The target is an Mtc1 family protein from Actinomycetes, possibly a single domain of it: MAWTWRFEKSDGTETEPALTPDEFTTQGDAESWIGEFWKELLEGGAEQVTLFEDATKIYGPMSLQAD

The starting binder is an antibody Fv, numbered sequentially along each chain: VH: QVQLQESGPGLVKPSETLSLTCTVSGGSISDDYYYWGWIRQPPGKGLEWIGSIYYRGTAHYNPSLKSRVTISVDTSKNQFSLKMNSMTAADTAVYYCARASEYISDNNDYSLNYYFDYWGQGTLVTVSS VL: QSALTQPPSVSGAPGQRVAISCTGSSALIGAHTYVHWYQQLPRTAPKLLIYGNNQRPSGVPDRFSGSQSGTSASLVITGLQPEDEADYFCQSYHFKGFTHVFGTGTKVTVL

The target site includes Thr26, a helical stretch from Gln27 to Trp38, strand residues Lys57 and Tyr59, and a tail from Gly60 to Asp67. The heavy chain mainly faces the early helix and strand, and the light chain the late helix and tail. All structures and outcomes here are computed, not measured. Each variant is built on and compared with the baseline, the best design so far.

Q: What is the predicted verdict on heavy-chain Tyr110Leu and Leu112Phe with light-chain Gly97Trp: tighter, looser or the same binding?

A: Much looser. In the baseline, heavy-chain Leu112 rests against target Glu31, Tyr59 and Met62, heavy-chain Tyr110 grazes the surface, and light-chain Gly97 shares a backbone hydrogen bond with target Gly35. Larger rings may crowd this close approach, but the variant cannot be placed reliably, so the cause is uncertain.

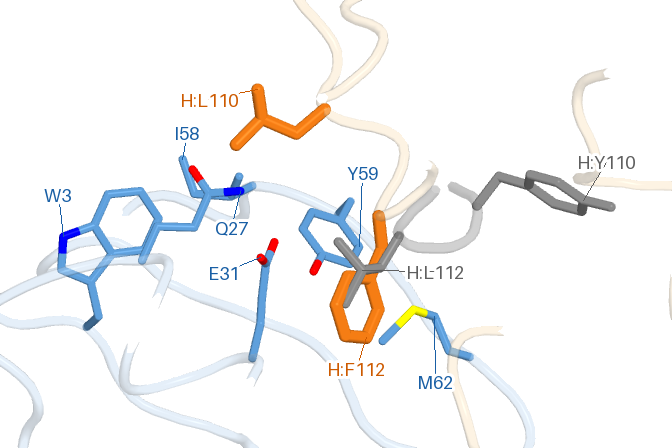
Heavy-chain Leu112Phe and Tyr110Leu near target Glu31, Tyr59 and Met62, with old side chains gray, new ones orange and target residues blue. Dashes in these pictures mark polar contacts in a single prediction; the discussion ignores those that don't recur across predictions.

Q: I need a binder at least as good as the baseline. Is heavy-chain Tyr55Asn with light-chain Ser26Gly and Lys96Thr predicted to clear that bar?

A: No, it falls far short. Light-chain Lys96 in CDR-L3 originally touches target Trp38, hydrogen-bonds to the tail's backbone and pairs with target Asp67, while the other replaced residues hardly reach the target. Threonine's shorter reach is a plausible cause, though it is not isolated and the modelled complex is unreliable.

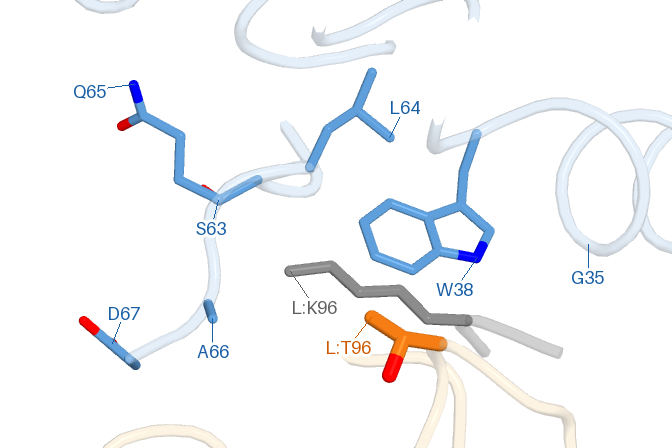
Light-chain Lys96Thr near target Trp38, Leu64, Gln65 and Asp67.

Q: Would one expect heavy-chain Asn108Pro to bind less well than the baseline?

A: No, comparable binding is expected. Proline preserves this CDR-H3 position's backbone hydrogen bond with target Gly60, suggesting that the asparagine side chain is dispensable here. Light-chain Ala27 and Lys96 lose contact with target Asp67 at no evident cost. The baseline stays.

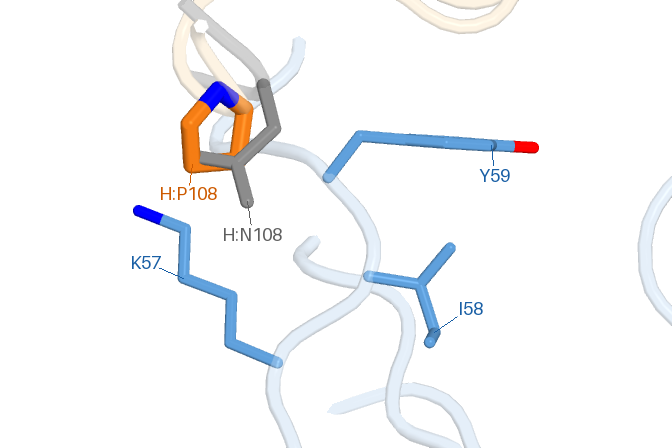
Heavy-chain Asn108Pro beside target Lys57, Ile58 and Tyr59.

Q: Is modelled binding tighter, looser or the same with light-chain Phe98Met?

A: Tighter, and this becomes the baseline. The CDR-L3 phenylalanine only brushes target Glu31 and Gly35, whereas methionine settles against Glu31 and Ser32. A flexible side chain probably follows the helix better than a rigid ring, outweighing a lost hydrogen bond between heavy-chain His60 and target Ser32.

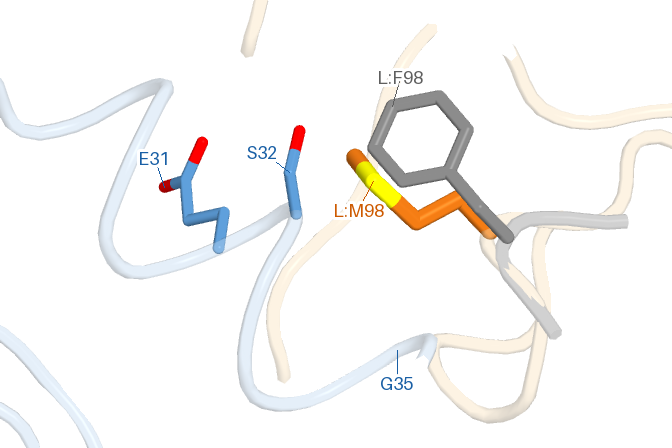
Light-chain Phe98Met beside target Glu31, Ser32 and Gly35.

Q: Is heavy-chain Glu102Arg predicted to at least match the baseline?

A: Yes, it surpasses it and is carried forward. The CDR-H3 glutamate hydrogen-bonds to target Gln27 but sits near the negative charge of target Glu31. Arginine lies against the former and forms a salt bridge with the latter, probably turning repulsion into attraction. Heavy-chain Asp32 also gains hydrogen bonds to the backbone of target Gln27 and Gly28.

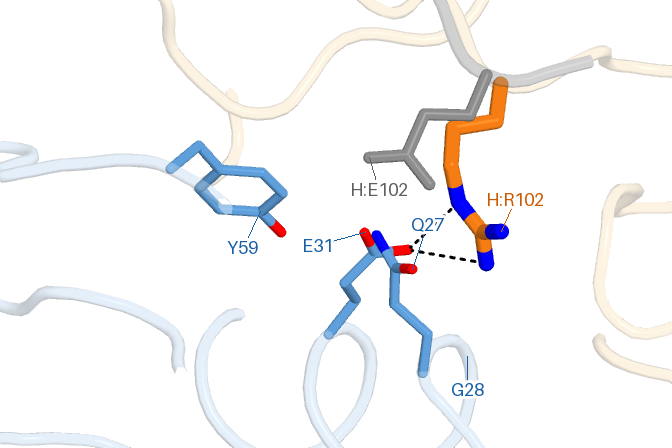
Heavy-chain Glu102Arg near target Gln27, Gly28 and Glu31.

Q: Is weaker binding expected from heavy-chain Tyr55Lys and Arg102Leu with light-chain Ser26Asp?

A: Yes, much weaker binding is predicted. Leucine cannot keep the salt bridge to target Glu31, and heavy-chain Asp32 loses its bonds to the helix backbone. The new lysine finds no stable partner, while the new aspartate meets the likewise negative target Asp67. Poorer charge pairing may be responsible, though the substitutions cannot be separated.

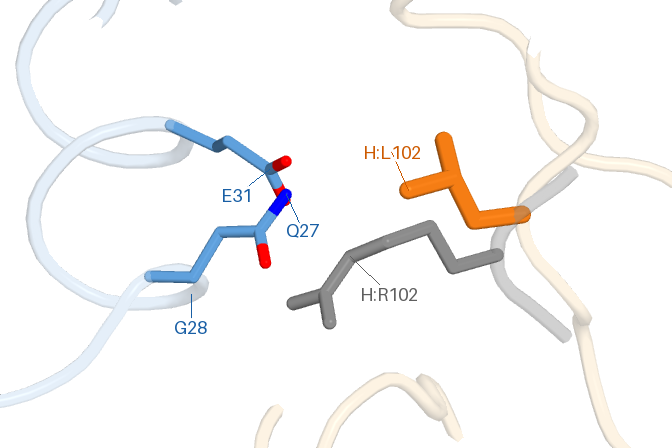
Heavy-chain Arg102Leu near target Gln27, Gly28 and Glu31.

Q: What is the computed verdict on heavy-chain Ser111Gly and Asn113Gln with light-chain Tyr34Ala: tighter, looser or the same?

A: Tighter, and all three join the baseline. Their own contacts do not explain it: none holds the target steadily, although the glycine now skims target Met62. Nearby, heavy-chain Ile104 and Asn108 gain packing against target Tyr59, and that asparagine bonds to the backbone of target Gly60. CDR-H3 may be settling differently, but no single substitution can be credited.

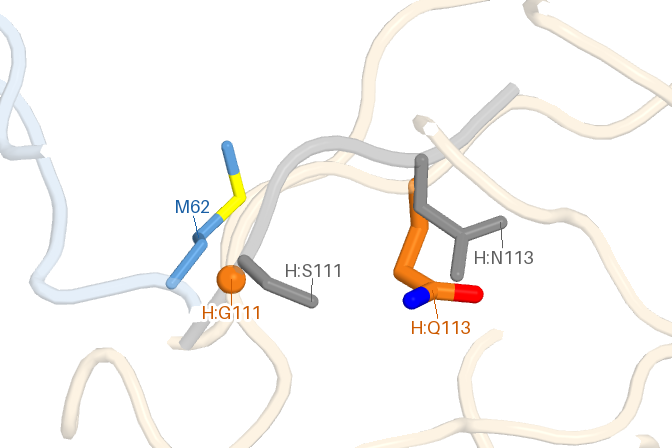
Heavy-chain Ser111Gly and Asn113Gln with target Met62.

Q: Does a variant with heavy-chain Asp32Gln, His60Asn and Leu112Trp reach the baseline's predicted affinity?

A: No, it falls far below. Glutamine gives up aspartate's bonds to the helix backbone, and asparagine loses histidine's hydrogen bond to target Ser32. Tryptophan keeps leucine's partners and adds target Trp5 and Ile34. The broader packing apparently cannot offset the polar losses, or the bulk may itself strain the fit.

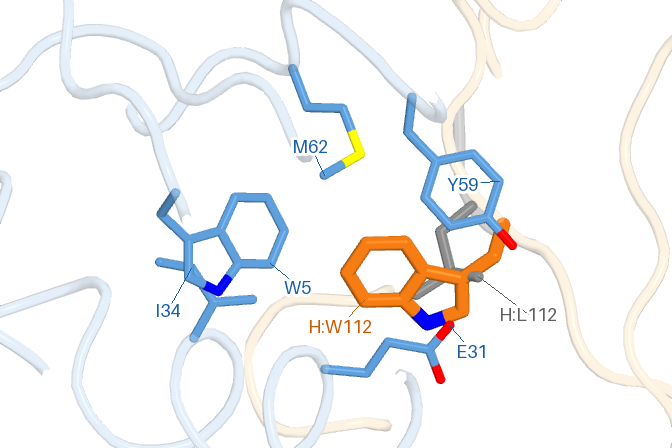
Heavy-chain Leu112Trp among target Trp5, Glu31, Ile34, Tyr59 and Met62.

Q: Should heavy-chain Tyr35Asn be expected to weaken binding?

A: No, similar binding is expected, and the baseline is unchanged. The CDR-H1 tyrosine hydrogen-bonds to target Ser32 and the backbone of Gly28, while asparagine makes no lasting contact. Neighbours may compensate: heavy-chain Arg56 adds packing against target Asp29, and heavy-chain His60 shifts its bond to the backbone of target Ser32.

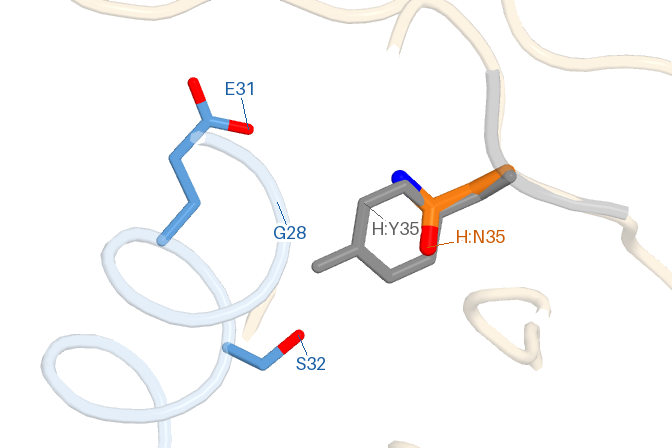
Heavy-chain Tyr35Asn near target Gly28, Glu31 and Ser32.

Q: And the prediction for heavy-chain Tyr35Ile: tighter, looser or the same?

A: About the same, so tyrosine stays. Isoleucine also drops tyrosine's hydrogen bonds, and the same neighbours adjust. Since both a polar and a nonpolar replacement are tolerated, those bonds seem to bring little net benefit.

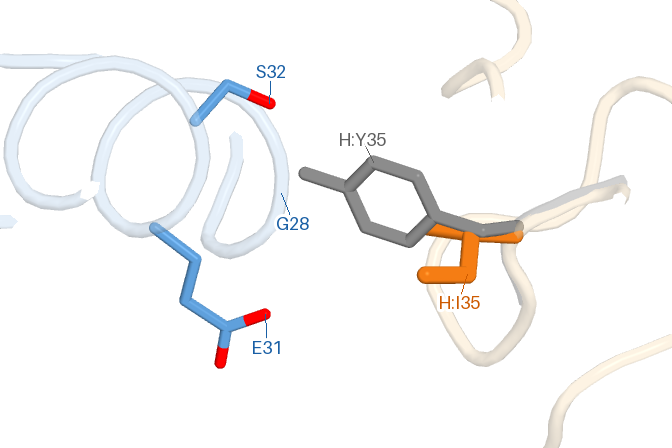
Heavy-chain Tyr35Ile near target Gly28, Glu31 and Ser32.

Q: Is heavy-chain Arg102Glu with light-chain Ala34Tyr and Met98Phe modelled to be at least as good as the baseline?

A: No, it misses by a wide margin. All three restore starting residues. Glutamate again faces the like charge of target Glu31, phenylalanine gives up methionine's helix packing, and tyrosine has no stable target contact. The result agrees with the earlier gains without apportioning the loss.

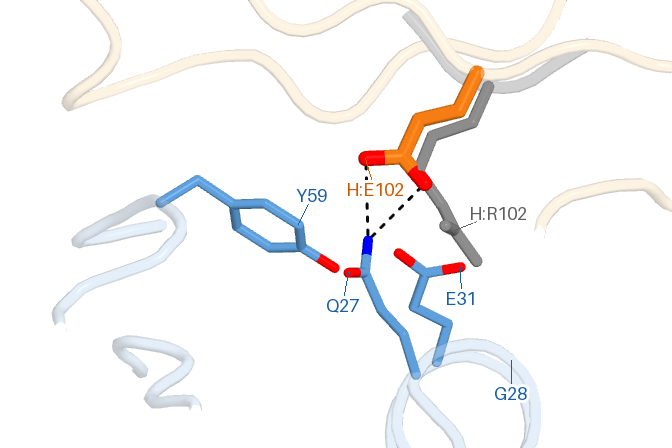
Heavy-chain Arg102Glu near target Gln27, Gly28 and Glu31.

Q: Is heavy-chain Arg102His expected to bind less well than the baseline?

A: Yes, weaker binding is predicted. Histidine hydrogen-bonds to target Gln27 but makes no salt bridge with Glu31, and heavy-chain Asp32 lets go of the helix backbone. Histidine is shorter and mostly neutral, so this lone substitution suggests that arginine's reach and charge matter.

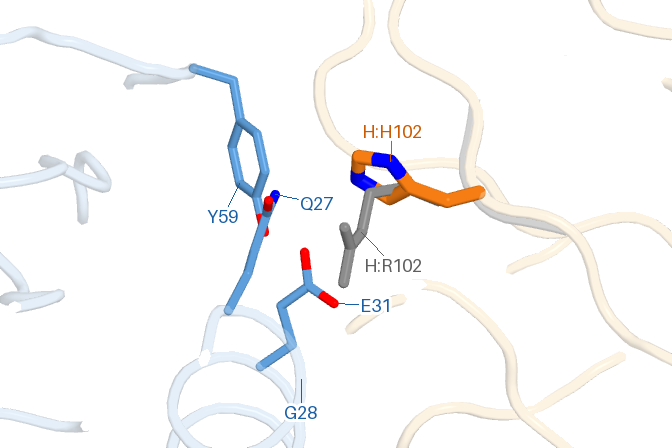
Heavy-chain Arg102His near target Gln27, Gly28 and Glu31.

Q: Does light-chain Lys96Leu make computed binding tighter, looser or the same?

A: Looser. Leucine still lies against target Trp38 and Leu64, but its side chain cannot reproduce lysine's hydrogen bonds to the backbone of target Leu64 and Gln65. Light-chain Phe95 also loses some contact with the tail. Hydrophobic packing alone appears insufficient here.

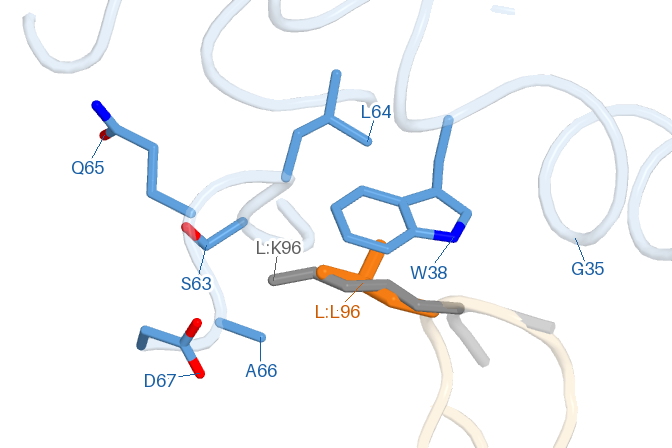
Light-chain Lys96Leu near target Trp38, Leu64 and Gln65.

Q: With the baseline as the bar, is heavy-chain Arg102Gly with light-chain Phe95Val and Gly97Phe predicted to clear it?

A: No, it falls far short. The new glycine removes the salt bridge to target Glu31. Light-chain Phe95 spans target Ile34, Met62, Ser63 and Leu64, whereas valine reaches only Met62. Light-chain Phe97 touches target Trp38 but loses the backbone bond to target Gly35. Any of these losses could contribute.

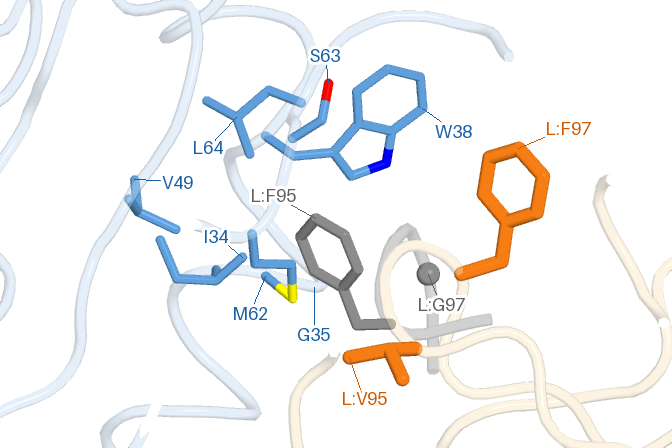
Light-chain Phe95Val and Gly97Phe near target Ile34, Gly35, Trp38 and Met62.

Q: Is weaker binding expected from heavy-chain Asp32His, Arg56Asn and Ile104Leu?

A: Yes, it is expected to weaken. Histidine rests on target Thr26 instead of bonding to the helix backbone, and asparagine reduces the CDR-H2 salt bridge with target Asp29 to a hydrogen bond. Leucine keeps isoleucine's contact with target Tyr59, making the polar changes the likelier causes.

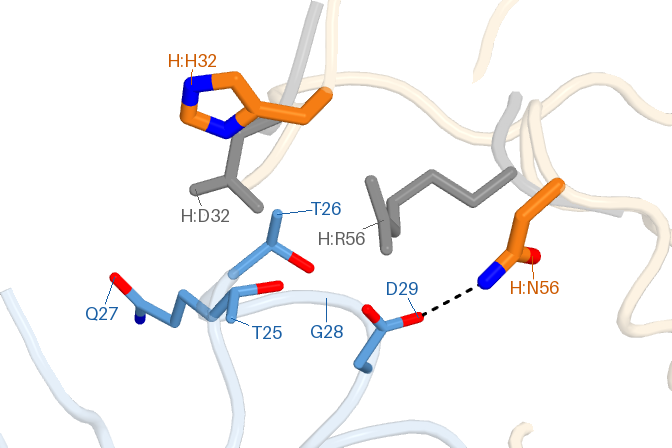
Heavy-chain Asp32His and Arg56Asn near target Thr26, Gln27, Gly28 and Asp29.

Q: What is the predicted verdict on light-chain Lys96Trp: tighter, looser or the same?

A: Much looser. Tryptophan keeps contact with target Trp38 and Leu64, adds Ile34 and Val49, and bonds to the backbone of Ser63. However, lysine's bonds to target Leu64 and Gln65 disappear, as do some heavy-chain contacts. The bulky ring may shift the wider interface, so touching more residues need not help.

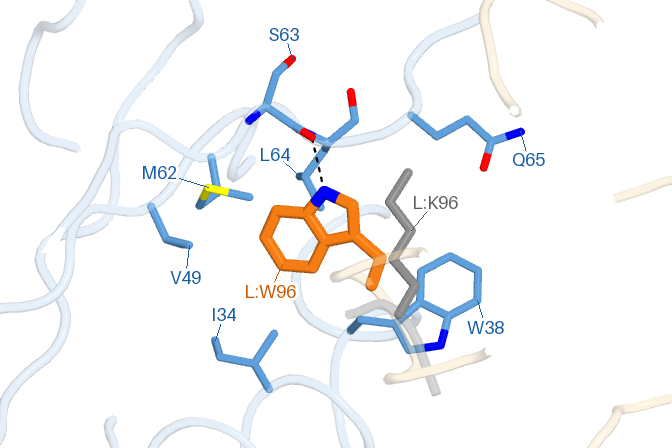
Light-chain Lys96Trp among target Ile34, Trp38, Val49, Ser63 and Leu64.

The best design overall carries heavy-chain Glu102Arg, Ser111Gly and Asn113Gln with light-chain Tyr34Ala and Phe98Met. It is predicted to bind far better than the start, with a confidently modelled interface.

Its sequence is: VH: QVQLQESGPGLVKPSETLSLTCTVSGGSISDDYYYWGWIRQPPGKGLEWIGSIYYRGTAHYNPSLKSRVTISVDTSKNQFSLKMNSMTAADTAVYYCARASRYISDNNDYGLQYYFDYWGQGTLVTVSS VL: QSALTQPPSVSGAPGQRVAISCTGSSALIGAHTAVHWYQQLPRTAPKLLIYGNNQRPSGVPDRFSGSQSGTSASLVITGLQPEDEADYFCQSYHFKGMTHVFGTGTKVTVL

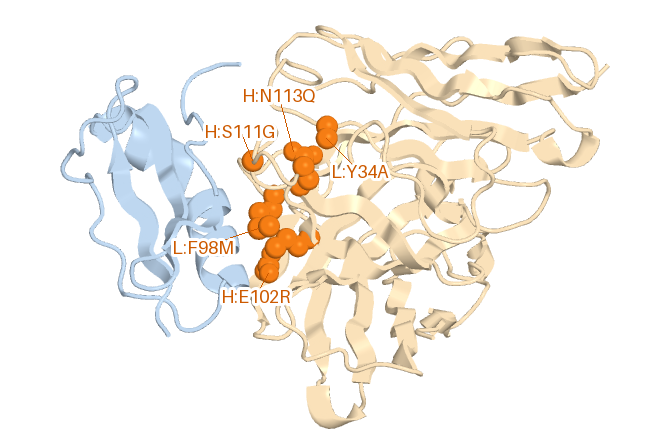
The final complex, with the target pale blue, the binder pale orange and side chains that differ from the start as orange spheres.

The predictions favor positive partners for the target's acidic helix: heavy-chain Arg102 opposite target Glu31 and, less directly tested, heavy-chain Arg56 opposite target Asp29. They also favor flexible light-chain Met98 along that helix, and light-chain Lys96, which both packs against target Trp38 and hydrogen-bonds to the tail's backbone.

Combined substitutions give more tentative support to polar heavy-chain Asp32 and His60 at the helix, hydrophobic heavy-chain Leu112 and light-chain Phe95 around target Met62, and tiny light-chain Gly97 against target Gly35. Heavy-chain Gly111 and Gln113 with light-chain Ala34 help as a set, while heavy-chain position 35 tolerates change.

The predictions disfavor a negative or neutral residue at heavy-chain position 102, and trading hydrogen bonds to the target's backbone for hydrophobic bulk, especially at light-chain position 96.